# Substitutions in a minibinder against a CoA-binding protein

The starting design was a 65-residue minibinder that lay with two helices against a CoA-binding protein from Ignavibacteria. All structures and outcomes described here were computed, and no affinity was measured.

Target sequence: MISKQLVEEFVNQKRIAVVGVSSNPRKFGTSCYTHLKERNYEVIPVNPHVAEIGGEKCYPDLLSIPNKPDAALIIVPKVETEKVVKQAHKAGINLLWIQQTSETKGALDFCKANKIKVISGECIMMFTEPVKSLHRFHRFINKIVHRLPA

Starting design: SLRKKILKILKKLYIKLMVKEFKNKVLYDYKNSGMSYKEVRKKYFTQFQKDVKNVEPYFDFLDSQ

The predicted pose of the binder on its target:
């Protein structure tokens, strides 16, 4: 069950790192980055293979960010999520949003064991620009995708 | 694959829902304002276009999991 209080805590932060942003505007991580920037967040893009995003410095990892962000949004392939969560822990970032479908048992167990506040199974876009019918459909999609073979 | 086929169907339904919500918003504001239908539609169309551009990336992300 999602905590409304935890969601409010996340969306009220000013400096958010977004892991999984690329120079490809057709990638969802880039869509989320653009979405948050349009809503006046200070958004720090993170990608190990990109030096710049839209004229902004892109950091190779969460540890290299010189001023610790308030929270991190994780939009990476499922197989990478646990590594990124452990990196966030090392960086002292204790408020995470694991984008819908990127969560793993290992990542969530690590968060619980280390008292990391985590939101998972929800799409960030439905909480920063909610449309009730679309939000219900996103949750339906999440249920369906979890039942499908890769 | 079955995964790809199901996601294709879900994407079509998602777009239909987006179009429906756009039309409802335009109609609601038209009925509650002194603006012409064309003016109200223009007011919301730019954001609708931006929202539609996110559909393909979102479904590609779902497919990549």
């Amino acid at each position: 069950m999602i905590s409304k209080q935890l969601v409010e805590e996340f969306v009220n932060q000013k400096r958010i790192a977004v892991v999984g942003v690329s120079s490809n505007p057709r990638k969802f991580g880039t869509s989320c980055y653009t979405h948050l920037k349009e809503r006046n967040y200070e958004v720090i893009p993170v990608n190990p293979h990109v030096a710049e995003i839209g004229g902004e410095k892109c950091y190779p990892d969460l540890l290299s960010i010189p001023n610790k962000p308030d929270a991190a949004l994780i939009i990476v392939p499922k197989v990478e999520t646990e590594k990124v969560v452990k990196q966030a822990h090392k960086a002292g970032i204790n408020l995470l949003w694991i984008q819908q479908t990127s969560e793993t048992k290992g990542a969530l167990d690590f968060c619980k064991a280390n008292k990391i506040k985590v939101i998972s199974g929800e799409c960030i876009m439905m909480f920063t620009e909610p449309v009730k019918s679309l939000h219900r459909f996103h949750r339906f999609i999440n249920k369906i995708v979890h039942r499908l073979p890769a | 694959s079955l995964r790809k086929k199901i996601l294709k169907i879900l994407k079509k339904l998602y777009i239909k829902l987006m179009v429906k919500e756009f039309k409802n918003k335009v109609l609601y504001d038209y009925k509650n304002s002194g603006m012409s239908y064309k003016e109200v539609r223009k007011k919301y169309f730019t954001q609708f276009q931006k929202d539609v551009k996110n559909v393909e990336p979102y479904f590609d992300f779902l497919d990549s999991q």

The binder's first helix ran along the target's C-terminal region, with L10, L13, Y14 and L17 covering a largely hydrophobic surface that included target L134, F137, F140 and I144. On the second helix, binder P57, Y58 and F61 gathered around target F28, while F59 and L62 met target I141. Polar contacts included a hydrogen bond from binder Y58 to target Q100 and a salt bridge from binder K50 to target E38.

## Variant 1

The substitutions were K to Q at position 50, F to W at position 59 and F to L at position 61. K50 had paired with target E38, F59 had touched target I141, and F61 had rested against target F28, I75, V76 and Q99. The variant underperformed in silico and could not be placed reliably. The lost charge, the bulkier ring or the smaller leucine could each have been responsible.

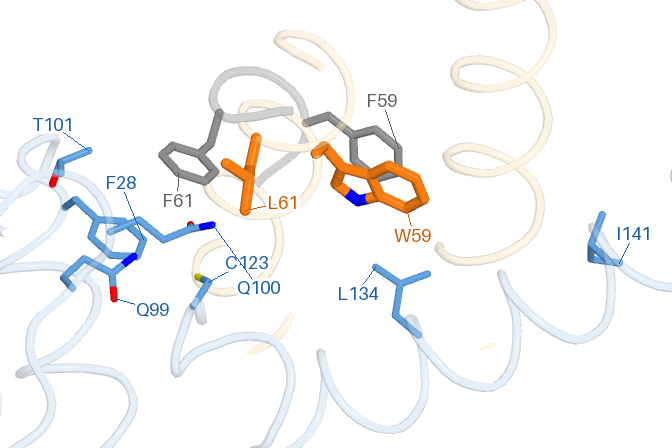
Binder F to L at position 61 and F to W at position 59 near target F28, Q99 and I141, with old side chains gray, new ones orange and target residues blue. In every panel, a dashed line is a polar contact in that particular model; a bond that most other predictions lack is treated as absent in the text.

## Variant 2

N to Y at position 54 replaced a second-helix residue that hydrogen-bonded to target S31. The calculation favored this variant, which became the best design so far. Y54 lay against target F28, M125, L134, F137 and H138 and hydrogen-bonded to H138, probably filling a hydrophobic hollow that asparagine could not. The pose shifted, and the first helix gained contact with target P149 while binder L10 and L13 drew away from target I144 and F137.

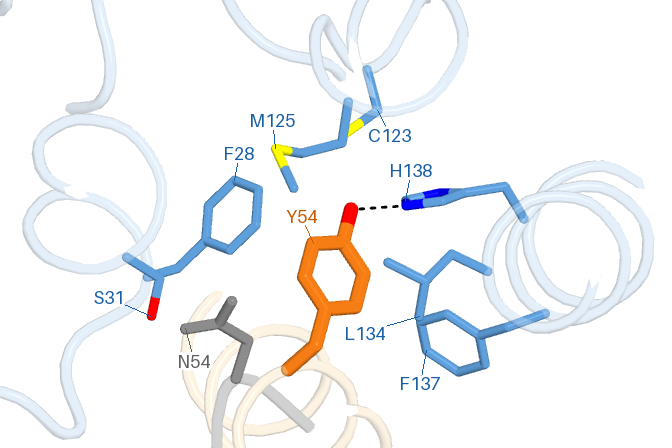
N to Y at position 54, with target F28, M125, L134, F137 and H138.

## Variant 3

Q47, on the second helix, only grazed target V131 and S133 before the substitution Q to L at position 47. Predicted binding weakened sharply, and no dependable pose emerged. Such light contacts did not explain so large a loss.

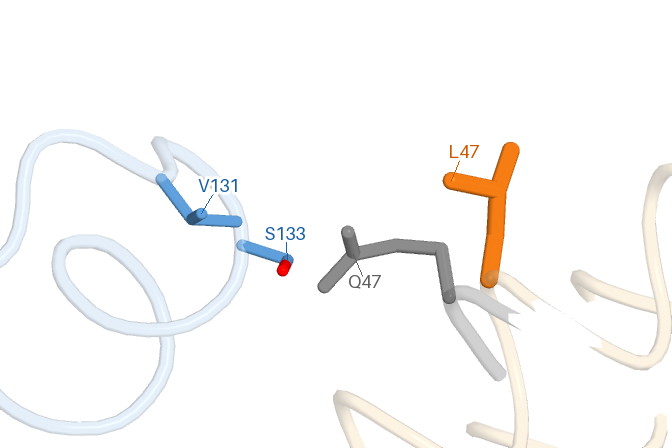
Q to L at position 47, overlaid on the earlier pose beside target V131 and S133.

## Variant 4

V to I at position 55 was paired with F to Y at position 61. V55 had touched target F137, and F61 had lain against target F28, I75 and Q99. The pair outperformed the best design so far in silico and was carried forward.

I55 additionally reached target L134. Y61 kept the ring contacts and added hydrogen bonds to target S102 and the backbone of Q99 and Q100, suggesting that a hydroxyl suited this polar loop. This variant alone could not apportion the gain.

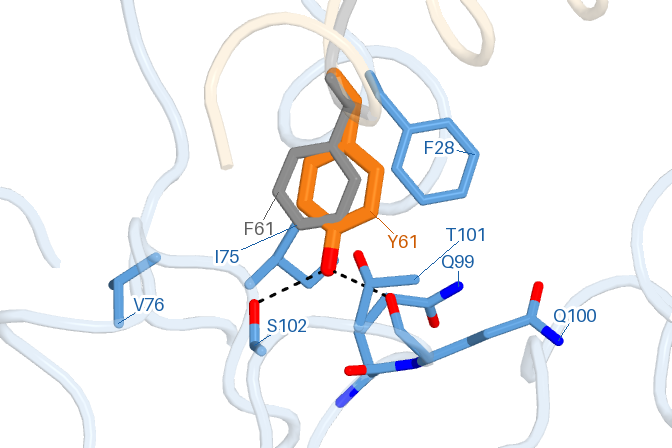
F to Y at position 61, with target F28, I75, Q99, Q100 and S102.

## Variant 5

P to N at position 57 removed a proline resting on target R26 and F28. The calculation strongly disfavored it. N57 still touched R26 and hydrogen-bonded to target S31 and the P25 backbone, but it left F28. The pose also shifted, pulling the first helix off target P149, which may have cost more than the new bonds supplied.

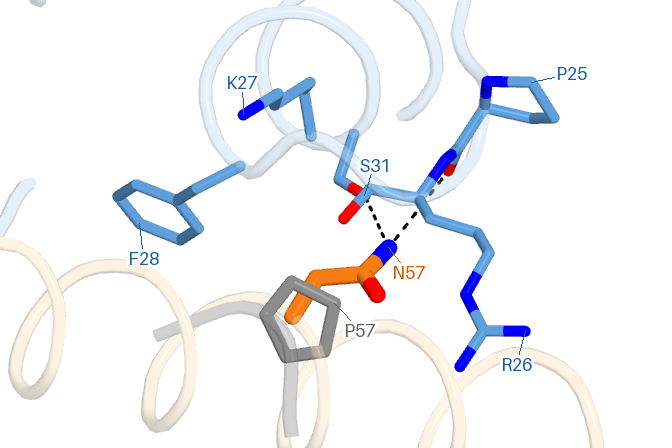
P to N at position 57, with target P25, R26, F28 and S31.

## Variant 6

This variant combined Y to Q at position 14, E to L at position 56 and Y to F at position 58. Y14 had covered target F137 and F140, and E56 had brushed target R26. Y58 had sat among target F28, C123, F137, H138 and I141, hydrogen-bonding to Q99 and Q100.

The variant underperformed badly in silico, leaving its placement uncertain. Loss of the ring at 14 or the hydroxyl at 58 was a plausible cause, though neither was tested alone.

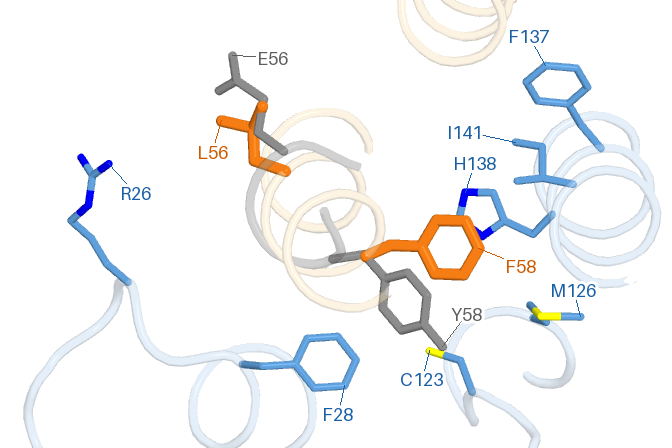
Y to F at position 58 and E to L at position 56, with target R26, F28, F137 and H138.

## Variant 7

P to N at position 57 was combined with Y to F at position 61. P57 had touched target R26 and F28, while Y61 had hydrogen-bonded to the target's Q99–S102 loop. Together they were predicted to weaken binding. N57 bonded to target S31 and the P25 backbone, and F61 kept its ring contacts without the hydrogen bonds. The pose again moved off target P149, so either that shift or the missing hydroxyl may have mattered.

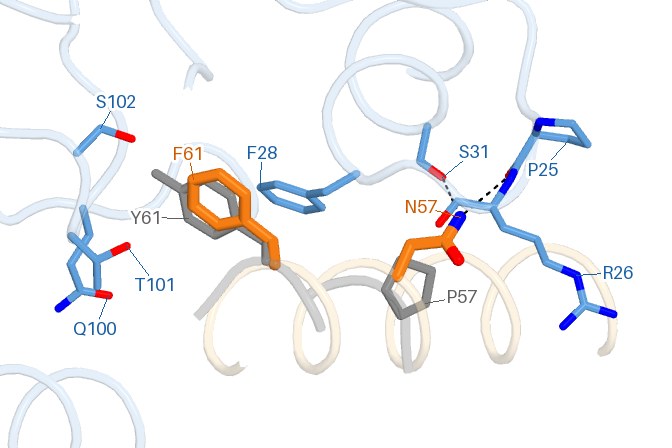
Y to F at position 61 and P to N at position 57, with target P25, S31, Q100 and S102.

## Variant 8

I to V at position 55 shortened a side chain touching target L134 and F137. The computed outcome was essentially unchanged, and the best design so far retained I55. Valine kept only the F137 contact. The extra methyl group thus appeared dispensable, pointing to Y61 as the source of the gain in variant 4.

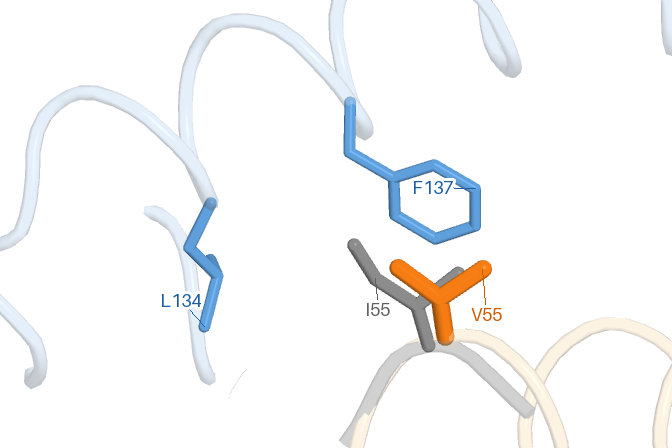
I to V at position 55, with target L134 and F137.

## Variant 9

D to E at position 60 lengthened an acidic second-helix residue that had no persistent contact with the target. This variant was disfavored by the calculation. E60 made no lasting contact either, so the interface offered no explanation.

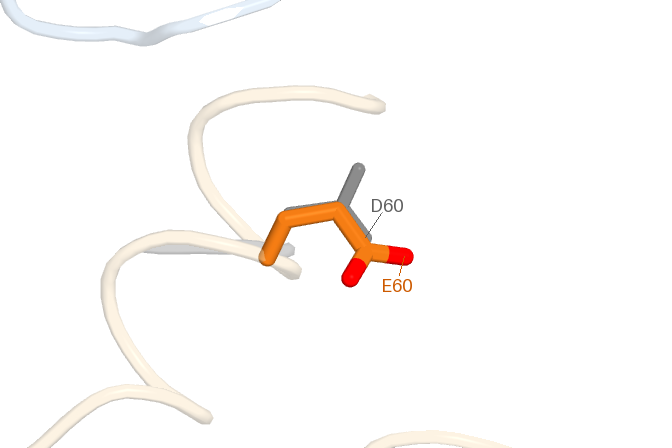
D to E at position 60, with no target residue near enough to be drawn.

## Variant 10

Y to F at position 61 was made alone, removing the hydroxyl that bonded to target S102 and the backbone of Q99 and Q100. Predicted binding fell steeply, and the binder had no reliable pose. Since the ring remained, those hydrogen bonds probably helped anchor this end of the helix.

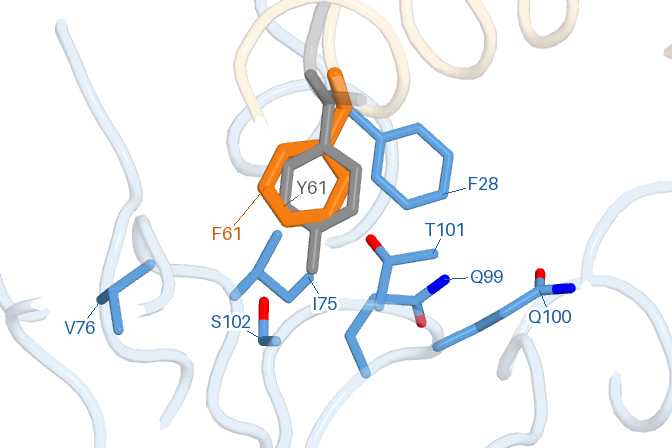
Y to F at position 61, with target F28, Q99, Q100 and S102.

## Variant 11

The substitutions were D to S at position 51, F to Y at position 59 and Y to L at position 61. D51 had hydrogen-bonded to target S133 and touched L134, F59 had met target F137 and I141, and Y61 had bonded to the target's Q99–S102 loop. The calculation disfavored the combination heavily and gave no trustworthy placement. Losing Y61 might have sufficed, so little could be concluded about the other substitutions.

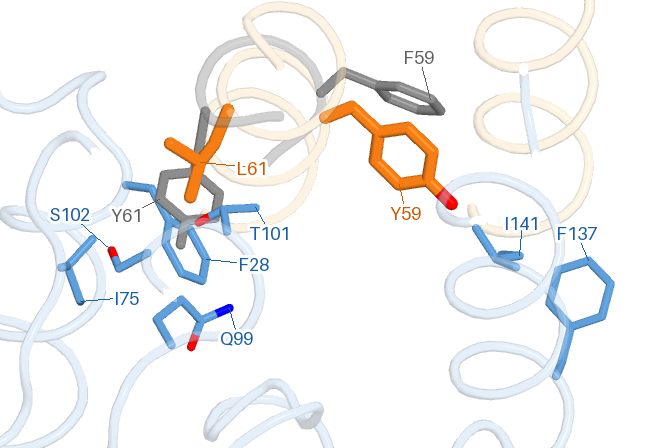
Y to L at position 61 and F to Y at position 59, with target F28, S102, F137 and I141.

## Variant 12

Y to N at position 54 restored the starting residue in place of the ring lying among target F28, M125, L134, F137 and H138. The variant fell far below the best design so far in silico, with no well-defined pose. This agreed with variant 2, suggesting that asparagine was too small and polar for the hollow.

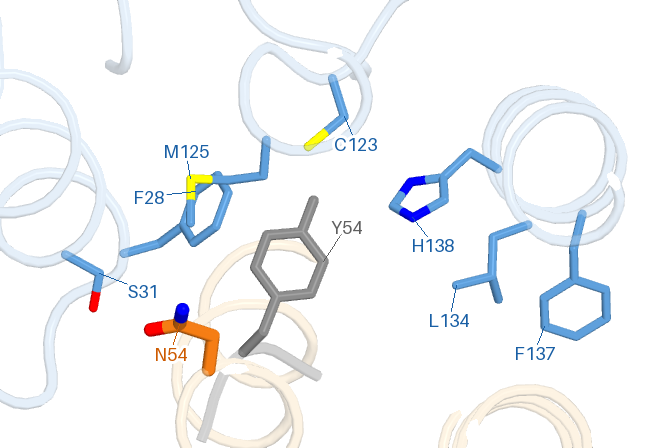
Y to N at position 54, with target F28, M125, L134, F137 and H138.

## Variant 13

L to N at position 10, E to V at position 21 and L to F at position 62 were made together. L10 had lightly touched target F140 and I144, E21 had formed a salt bridge with target R136, and L62 had met target T101 and I141. Binding was predicted to weaken greatly, and the pose was unresolved. The lost salt bridge, crowding at 62 or a polar residue at 10 could each have contributed.

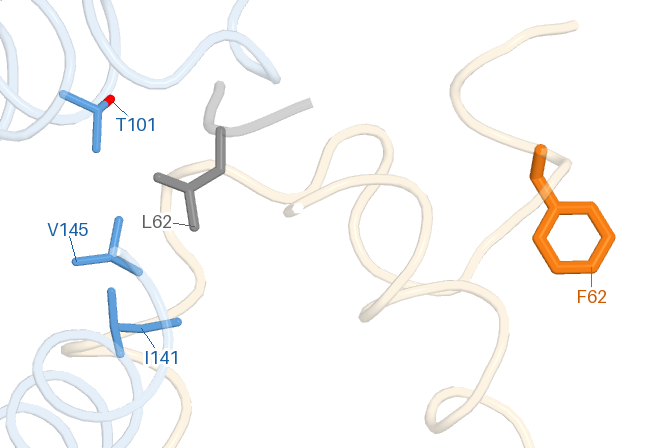
L to F at position 62, overlaid on the earlier pose near target T101, I141 and V145.

## Variant 14

K to A at position 53 trimmed a second-helix lysine that had only marginal contact with target S31. The result was a large drop in silico, without a credible pose. The lysine's contacts did not account for it.

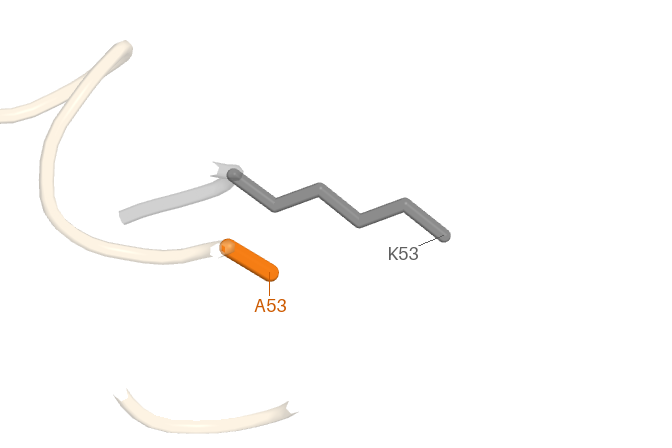
K to A at position 53, with no target residue close enough to appear.

## Variant 15

This variant carried R to A at position 3, Q to P at position 47 and D to S at position 51. R3 had touched target P149 and bonded to its backbone, Q47 had skimmed target V131 and S133, and D51 had bonded to S133. It was strongly disfavored by the calculation and could not be positioned with confidence. Proline may have disrupted the second helix, though lost hydrogen bonds were also a possible cause.

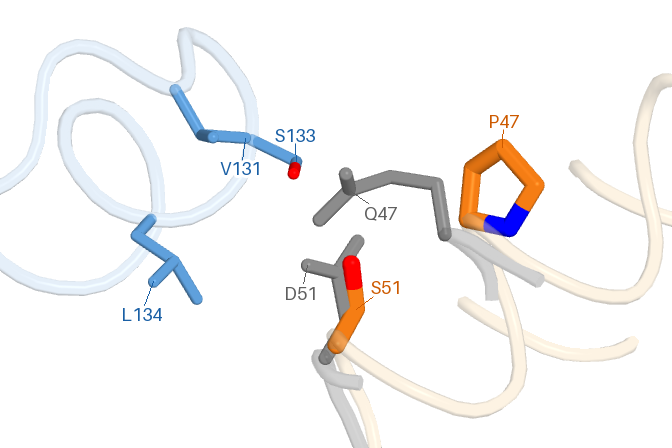
D to S at position 51 and Q to P at position 47, overlaid on the earlier pose near target V131, S133 and L134.

## Variant 16

I to V at position 55, P to N at position 57 and L to M at position 62 were combined. I55 had touched target L134 and F137, P57 target R26 and F28, and L62 target T101 and I141. The combination was predicted to strengthen binding greatly and became the best design so far.

V55 kept the F137 contact, M62 met the same partners as leucine, and N57 touched R26 and hydrogen-bonded to its backbone. Binder Y14 gained a bond to the backbone of target F137, while Y61 lost its bond to Q99. Unlike the earlier N57 variants, this one held its pose. Flexible methionine may have helped accommodate asparagine, but it was never tested alone, so the gain belonged to the combination.

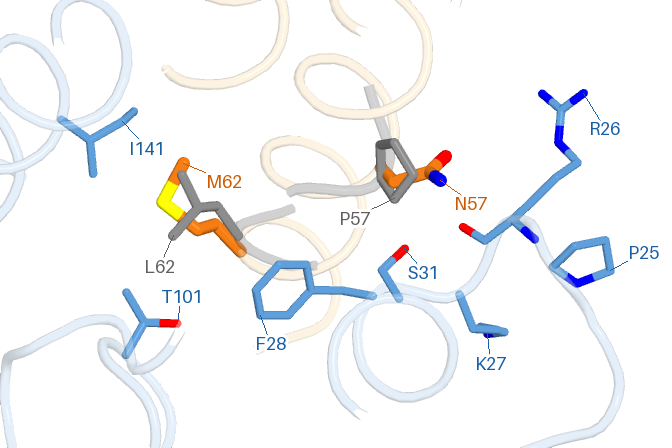
P to N at position 57 and L to M at position 62, with target R26, F28, T101 and I141.

## Variant 17

The first helix received L to I at position 7, L to Y at position 10 and Y to R at position 14. L7 had rested on target L148, L10 had grazed target F140, I144 and L148, and Y14 had covered target F137 and F140 while bonding to the F137 backbone. The variant underperformed by a wide margin in silico and lacked a reliable pose. Arginine may have suited this aromatic patch poorly, particularly near target R136, but its effect was not isolated.

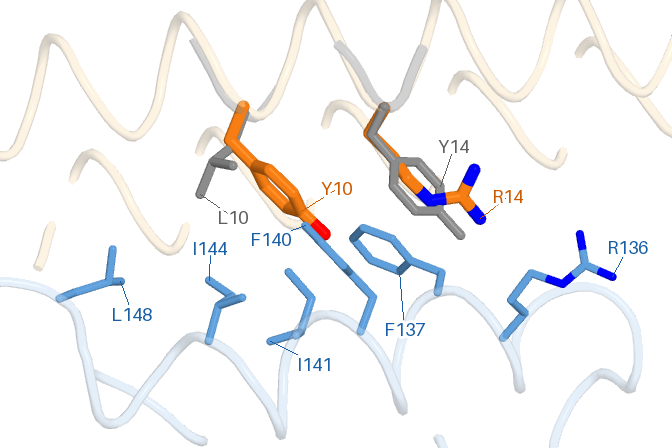
Y to R at position 14 and L to Y at position 10, overlaid on the earlier pose near target R136, F137 and F140.

## Variant 18

The substitutions were E to T at position 21, F to E at position 59 and Y to D at position 61. E21 had paired with target R136, F59 had met target F137 and I141, and Y61 had lain against target F28, I75 and Q99 while bonding to Q100 and S102. Predicted binding was much weaker, with no convincing placement. Exchanging rings for carboxylates at largely hydrophobic sites was probably costly, as was losing the salt bridge.

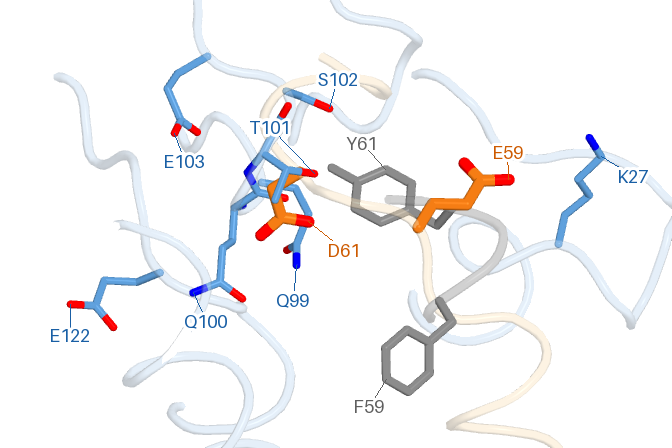
Y to D at position 61 and F to E at position 59, overlaid on the earlier pose near target Q99, Q100 and S102.

## The best design and what the predictions favored

Variant 16 was the best overall, far outperforming the start in silico with a confidently modelled interface. It differed from the start by N to Y at position 54, P to N at position 57, F to Y at position 61 and L to M at position 62.

Final design: SLRKKILKILKKLYIKLMVKEFKNKVLYDYKNSGMSYKEVRKKYFTQFQKDVKYVENYFDYMDSQ

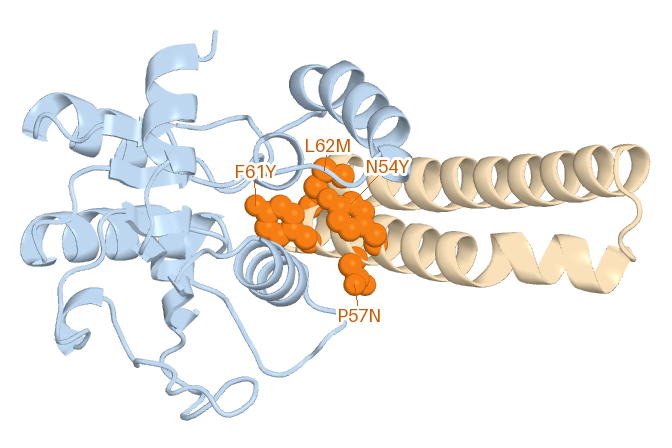
The final complex, with the target pale blue, the binder pale orange and side chains differing from the start as orange spheres.

The predictions favored a second helix whose aromatic rings covered hydrophobic surface while their hydroxyls reached polar partners. The clearest evidence supported binder Y54, in the hollow around target F28, L134 and H138, and binder Y61, against the target's Q99–S102 loop. Binder Y58 and F59 extended this core over target F137 and I141, and binder Y14, E21 and D51 engaged target F140, R136 and S133, respectively, although these positions were changed only in combinations.

Either valine or isoleucine served at binder position 55, and asparagine at 57 was favored only alongside V55 and M62. The calculations argued against removing the ring at 54 or the hydroxyl at 61, and disfavored every combination that put a polar or charged non-aromatic residue at 14 or 59. They also favored retaining binder Q47, K53 and D60, where sparse contacts had not meant that substitution was harmless.